Editing a nanobody against a Bacteriovorax receiver domain

The target is a response regulator receiver domain protein from Bacteriovorax sp. BSW11_IV: MRQGPALMKKIYFIERDRFLREFYEGFGKKYGVECYTDDSGIESTYIIKDMAPDVISLDVKTAIEVGLDEMMNVLNEEVISQIPVVLIQNPDEDLPEVLAKRAKKVLVRPLAIERLIDDLLE

The starting nanobody: QVQLVESGGGLVQAGGSLRLSCAASESTLRIYRMGWFRQAPGPEREFVATINWSSGSTYYRNSVKGRFTISRDNAKNTVYLQMNNMKPEDTAVYYCAAIYYLPGTRDGTETYWGQGTQVTVSS

The predicted pose of the binder on its target:
């Protein structure tokens, strides 16, 4: 079942790795998805609330490097807490419990590019 | 100490255009993000547009999307806001904001604001 342009999906990426952010920007153009990429998510509640993304894609290493308390303050803000979070982690990374409890799903790298939109949005 | 110098505000007729500039003074800190906020008469300063400094990723408040364009010149630490097809509801004081990474601190960032520049759109 296809739906019109009002169903343009929006993905907010939190990722400190520059190459992955550039990949995600190109990904949005290729697949017709509105994307925003953010190094840290800190000081971003106004962007996230205005965009109202369908999903937040959160790199686990990025969240740890930024600071789990700071990250959870953003993710648990009243409006933002309604937005699904999908975690992306590397193999053998520890997954902090606070992130696991907040997230709807965890994806482990390497990711299948052809499935990435479906994996983030489903 | 970072200082932000804004320019380009003024009076414009509805449907017209203005371009705002904001130059950040030299700093050893790395810019995380720059952007524009605005405040009409009322209590709240609202987001307008932002650009991630390293990736160039942009985001616009929905009411300005398609009319406003944010851009940057990394060499000059300068951000621009091209405002086209302006409407009376765009009337506000526009503030430049710059967020920097702070090395070696727990909070990780610090935000600097310009003094604001008045933009008035007449009917």
């Amino acid at each position: 079942m296809r739906q019109g342009p009002a169903l343009m999906k929006k993905i907010y990426f939190i990722e400190r790795d520059r190459f992955l952010r550039e990949f995600y920007e190109g990904f949005g153009k290729k697949y017709g998805v509105e994307c925003y990429t953010d190094d840290s998510g800190i000081e971003s509640t106004y962007i996230i609330k205005d965009m109202a993304p369908d999903v937040i894609s959160l790199d686990v290493k990025t969240a740890i490097e930024v600071g789990l308390d700071e990250m959870m303050n953003v993710l648990n803000e009243e409006v933002i807490s309604q937005i699904p979070v999908v975690l992306i982690q590397n193999p053998d990374e520890d997954l902090p419990e606070v992130l696991a409890k907040r997230a709807k799903k965890v994806l482990v790298r390497p990711l299948a590019i052809e499935r990435l939109i479906d994996d983030l949005l489903e | 100490q970072v200082q932000l110098v804004e320019s380009g505000g003024g009076l414009v007729q509805a449907g017209g255009s203005l371009r705002l500039s904001c130059a950040a003074s030299e700093s050893t800190l790395r810019i995380y993000r720059m952007g524009w906020f605005r405040q009409a008469p009322g209590p709240e300063r609202e987001f307008v547009a932002t650009i991630n400094w390293s990736s160039g990723s942009t985001y616009y408040r929905n009411s300005v999307k398609g009319r406003f364009t944010i851009s940057r010149d990394n060499a000059k630490n300068t951000v621009y806001l091209q405002m086209n097809n302006m409407k009376p509801e765009d009337t506000a004081v526009y503030y430049c904001a710059a967020i920097y990474y702070l090395p070696g601190t727990r909070d990780g960032t610090e935000t600097y604001w310009g003094q604001g520049t008045q933009v008035t759109v007449s009917s």

The site on the target is rich in acidic residues. It includes a strand (Y36 to D38), the following loop (D39 to E43) and a helical stretch bearing Y46, I47, D50 and M51, with R16, R21, E25, E65 and E70 around them. Residues are numbered sequentially along each chain, without an antibody numbering scheme. Every structure here is predicted, and every verdict on binding is computed from those structures rather than measured.

Step 1. T50Q and Y59S, both in CDR2, are predicted to weaken binding sharply. In the starting design, both residues rest against target Y36 and I47, and Y59 also packs against and hydrogen-bonds to target D50 and M51. Serine probably cannot fill that space, but the variant has no reliable pose and either edit could be responsible.

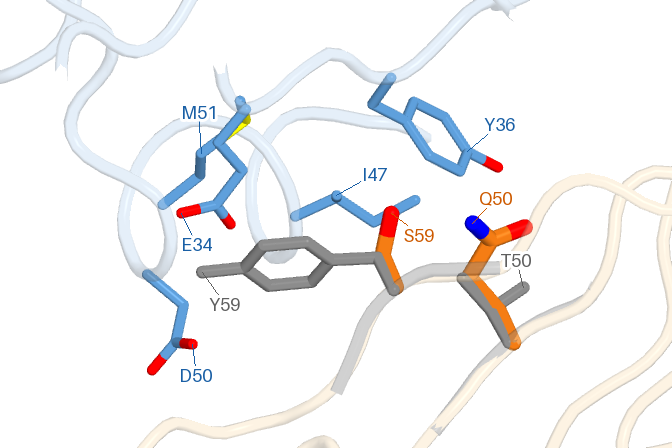
Y59S and T50Q laid onto the earlier pose near target Y36, I47, D50 and M51, with old side chains gray, new ones orange and target residues blue. Each close-up shows one of several predicted models, with close polar atoms joined by dashes; the text follows the consensus of the predictions, so the two can differ.

Step 2. With R33K in CDR1 and R106P in CDR3, predicted affinity is lower. R33 forms a salt bridge with target D38 and hydrogen-bonds to S44, Y46 and the E43 backbone, while R106 pairs with target E70. Lysine offers fewer hydrogen-bonding options and proline has no charge, though the uncertain model cannot show which matters.

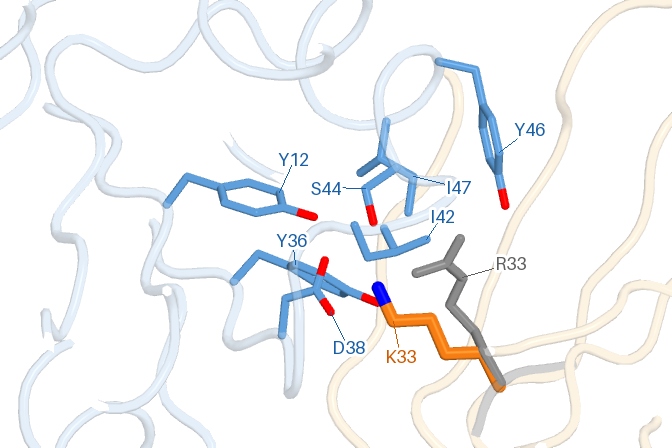
R33K laid onto the earlier pose, near target D38, S44 and Y46.

Step 3. Y59W in CDR2 and T109W in CDR3 are predicted to be very damaging. T109 only grazes target I42 and E43, whereas Y59 lies against Y36, I47, D50 and M51. Tryptophan may fit poorly at either position, and no dependable pose emerges to settle it.

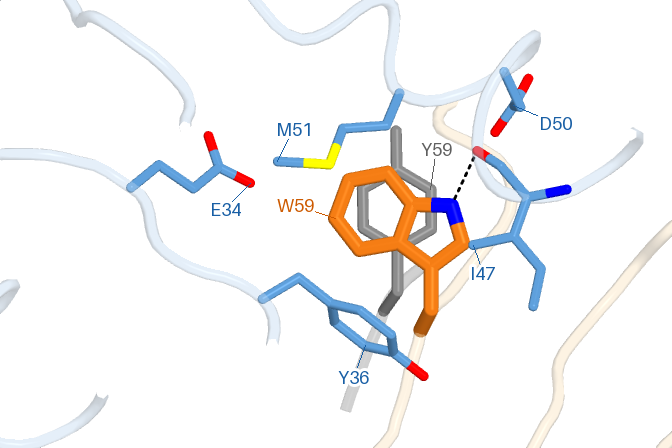
Y59W beside target Y36, I47, D50 and M51.

Step 4. R33H alone is predicted to bind far more weakly. The variant cannot be placed with confidence. Histidine is shorter than arginine and mostly neutral, so it probably loses the salt bridge to target D38 and the nearby hydrogen bonds.

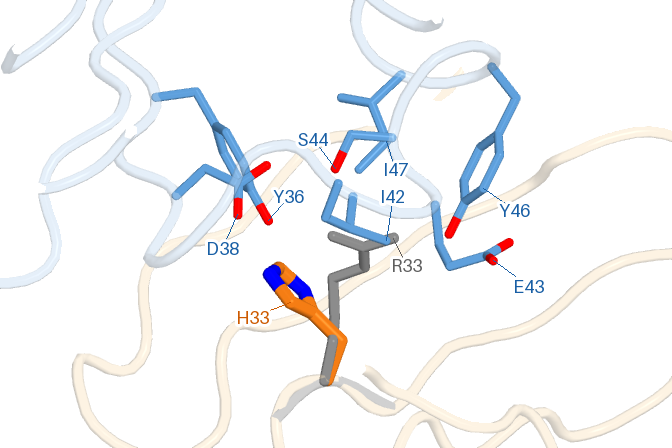
R33H laid onto the earlier pose, near target D38, E43, S44 and Y46.

Step 5. The CDR2 pair N52Q and S57R is predicted to weaken binding. N52 hydrogen-bonds to target D39, and S57 sits against target Y36 while bonding to E25 and the T37 backbone. Longer side chains may overshoot these partners, but the new arrangement is unresolved.

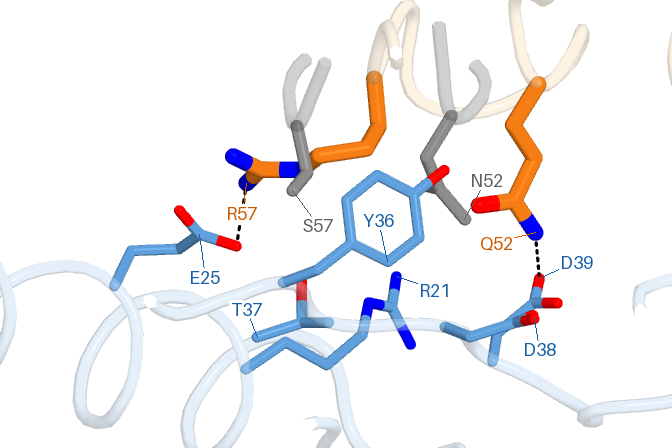
S57R and N52Q near target E25, Y36, T37 and D39.

Step 6. T58I, in CDR2, is predicted to be advantageous and becomes the current lead. Threonine and isoleucine both merely brush target Y36, so the contacts do not explain the gain.

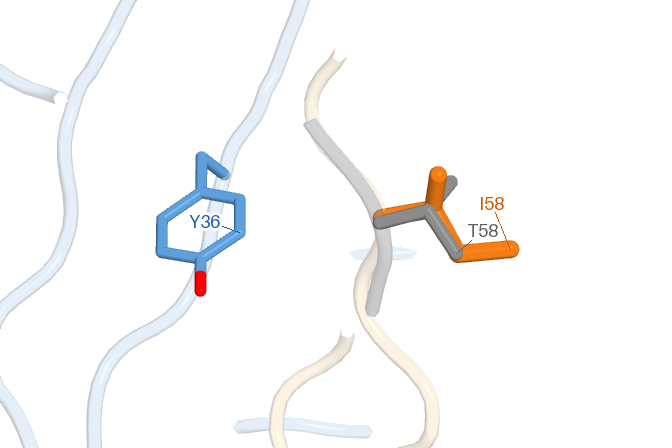
T58I beside target Y36.

Step 7. S57G with Y59R gives a much lower predicted affinity and no trustworthy pose. Glycine removes the hydroxyl that serine offers target E25, and arginine replaces the ring lying against target Y36, I47 and M51. Either loss could be costly.

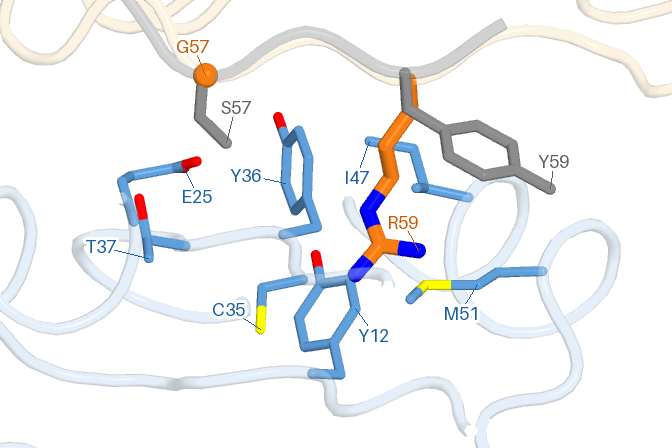
Y59R and S57G laid onto the earlier pose, near target E25, Y36, I47 and M51.

Step 8. S57H is predicted to bind more weakly than the current lead. Histidine keeps serine's contacts and adds others with target E25 and T37. However, binder S54 and S55 lose their hydrogen bonds to target R21 and T37, and binder Y32 leaves target D39. The ring may gain its contacts by displacing its neighbors.

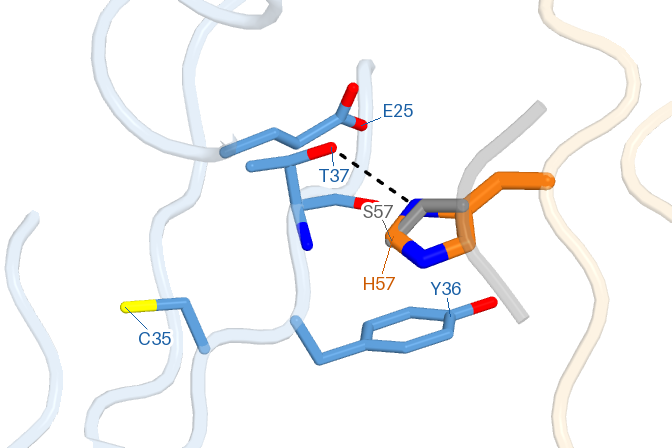
S57H among target E25, C35, Y36 and T37.

Step 9. Y59S and R106K together are predicted to be severely damaging. In the current lead, R106 touches target R16 and E65, and lysine at least preserves its charge. Suspicion falls on losing the Y59 ring, as in step 1, but the edit is again not isolated and the pose is unreliable.

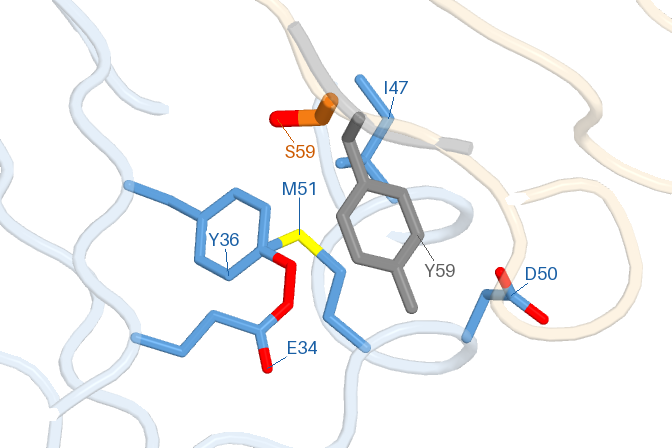
Y59S near target Y36, I47, D50 and M51.

Step 10. For S54T with Y59F, both in CDR2, predicted affinity is far lower. Threonine adds a methyl where S54 hydrogen-bonds to target R21, and phenylalanine lacks the hydroxyl that Y59 offers target D50 and M51. Both changes are small, yet no convincing pose is found.

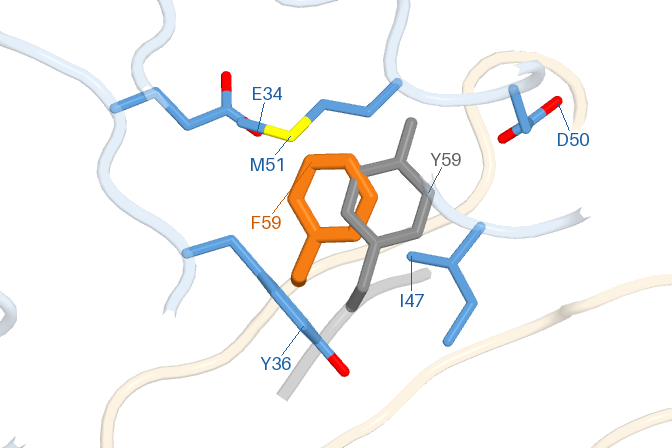
Y59F near target Y36, I47, D50 and M51.

Step 11. Y32N in CDR1 and S57N in CDR2 are predicted to strengthen binding, and both are carried forward. N32 gives up the tyrosine's hydrogen bonds to target D38, S40, S44 and the I42 backbone. N57 stays against target Y36 and trades a bond to E25 for one to the T37 side chain. Binder R33 and T109 gain bonds to the target's I42 backbone and E43, respectively. With so much lost, the contacts do not clearly explain the result or credit either edit.

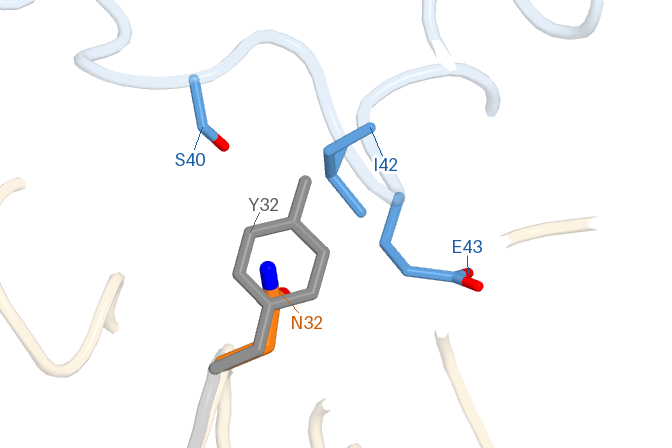
Y32N near target S40, I42 and E43, with the old binder laid onto the new pose.

Step 12. T109H, in CDR3, is predicted to bind more tightly and becomes the current lead. Threonine hydrogen-bonds to target E43, whereas histidine packs against I42, E43 and E70 and bonds to E70. Binder D107 also no longer sits close to the like-charged target E43. Broader packing and less repulsion plausibly account for the gain.

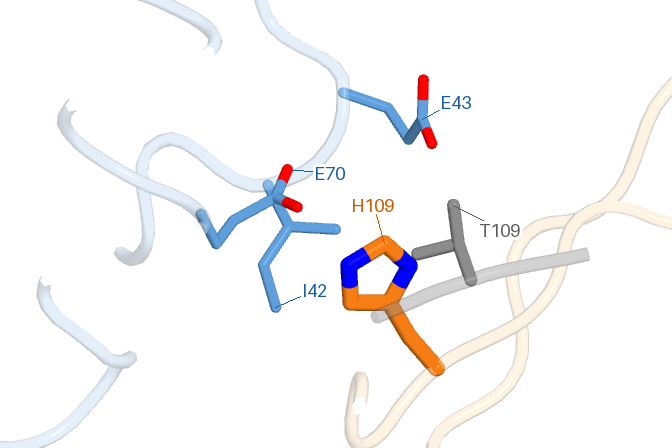
T109H among target I42, E43 and E70.

Step 13. I99N, in CDR3, is predicted to be tolerated, with about the same affinity, and the current lead keeps I99. Both side chains pack against target E43, suggesting that this contact does not require a hydrophobic residue.

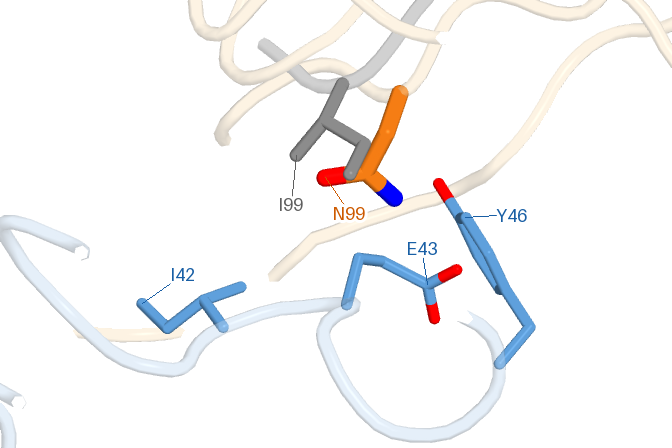
I99N near target I42, E43 and Y46.

Step 14. With N57R, predicted affinity is lower. Arginine stays against target Y36 and forms a salt bridge with E25, but its backbone partner changes from target T37 to C35. Binder R33 gains a salt bridge to target E43 while losing its bonds to the I42 and E43 backbone, and H109 loses its bond to target E70. As with H57, a large side chain seems to unsettle contacts elsewhere.

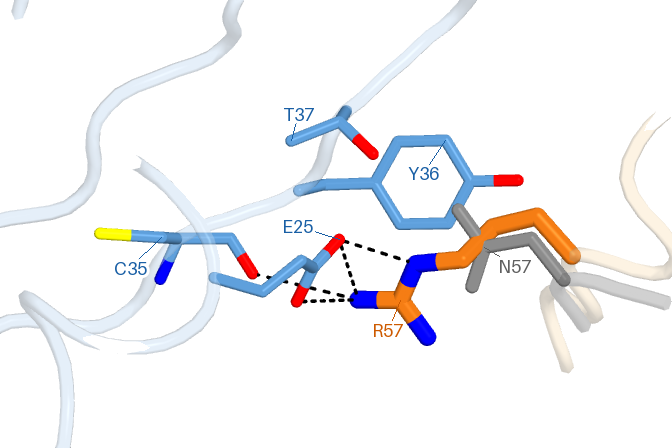
N57R among target E25, C35, Y36 and T37.

Step 15. Y59F, now on its own, is predicted to weaken binding greatly. The ring still packs against target Y36, I47, D50 and M51, but the hydrogen bonds to D50 and the M51 backbone disappear. Binder N57 and Y101 also lose packing against target Y36 and I42. The hydroxyl appears to be an anchor, which fits the poor predictions for every variant lacking Y59.

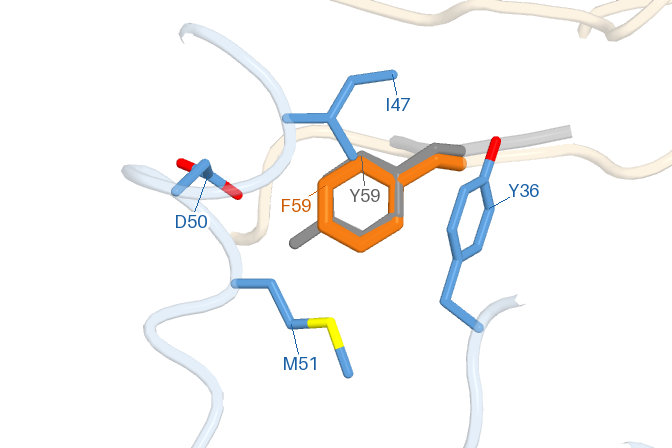
Y59F against target Y36, I47, D50 and M51.

Step 16. I99A is predicted to be highly damaging. Alanine hardly reaches target E43, and binder R33 loses its bond to that residue's backbone, although binder T111 gains a bond to E43. Since asparagine is tolerated here, size probably matters more than hydrophobicity.

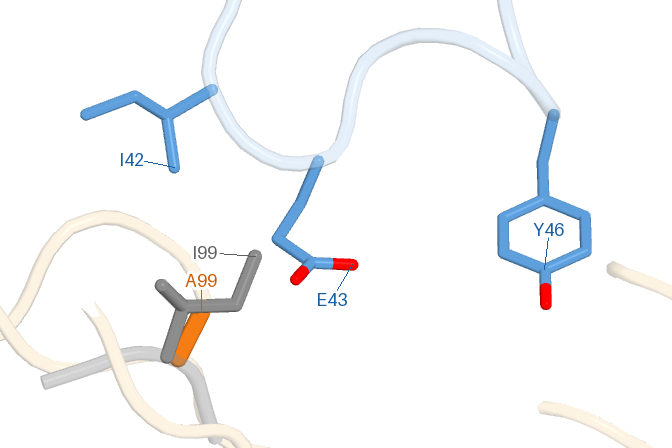
I99A near target I42, E43 and Y46.

Step 17. The CDR2 edits T50V and N52L are predicted to be advantageous, and both enter the current lead. V50 packs against target I47, which threonine now only skims. L52 exchanges a hydrogen bond to target D39 for packing on Y36 and D38. Nonpolar side chains likely suit the exposed Y36 and I47, though the two contributions cannot be separated.

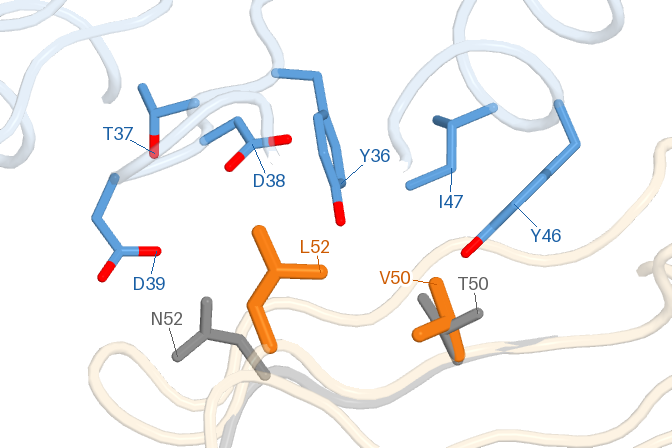
N52L and T50V near target Y36, D38, D39 and I47.

Step 18. N57I is predicted to bind much more weakly, and the current lead stands. N57 packs against target Y36 and, in this lead, hydrogen-bonds to E25 and T37. Isoleucine's side chain cannot make those bonds, a likely cause, although its placement is uncertain.

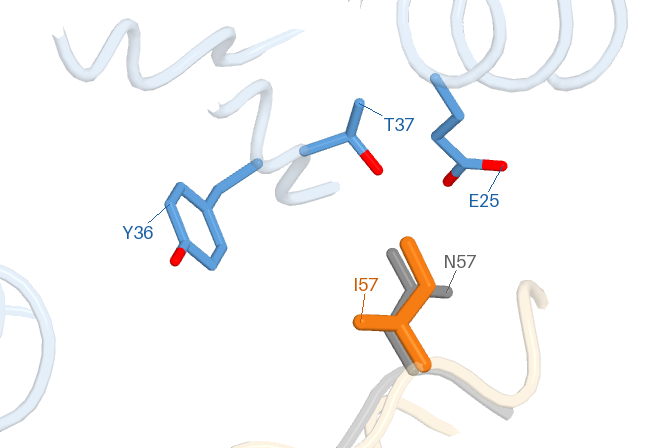
N57I near target E25, Y36 and T37.

The best design is the one from step 17, carrying Y32N, T50V, N52L, S57N, T58I and T109H. Its interface is modelled with confidence, and it is predicted to bind far more tightly than the start.

Its sequence: QVQLVESGGGLVQAGGSLRLSCAASESTLRINRMGWFRQAPGPEREFVAVILWSSGNIYYRNSVKGRFTISRDNAKNTVYLQMNNMKPEDTAVYYCAAIYYLPGTRDGHETYWGQGTQVTVSS

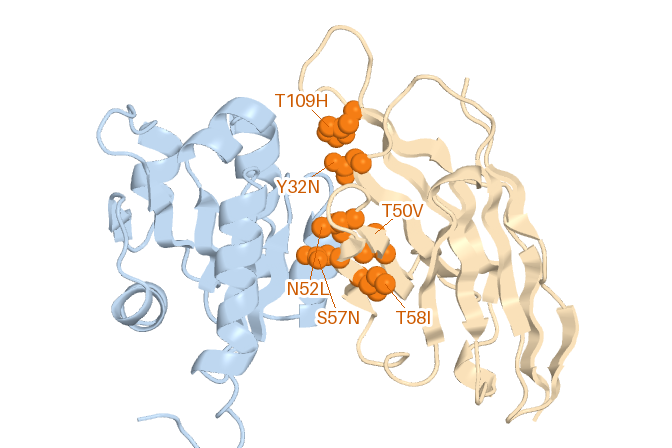
The final complex, with the target pale blue, the binder pale orange and side chains that differ from the start as orange spheres.

The predictions favor a binder with tyrosine at 59, its ring against target Y36 and I47 and its hydroxyl bonding to D50 and the M51 backbone. They favor arginine at 33, paired with target D38, and a small polar residue at 57 beside target E25 and T37. Valine at 50 and leucine at 52 are favored as a pair over target I47 and Y36, while framework F37 and F47, never edited, cover target Y46. In CDR3, position 99 needs enough bulk to reach target E43, and histidine at 109 spans target I42 and E70.

The models argue against removing the Y59 hydroxyl, replacing R33 with histidine, shrinking position 99 to alanine, or putting a bulky or nonpolar residue at 57. Even on this acidic surface, a new salt bridge can cost more in predicted binding than it brings.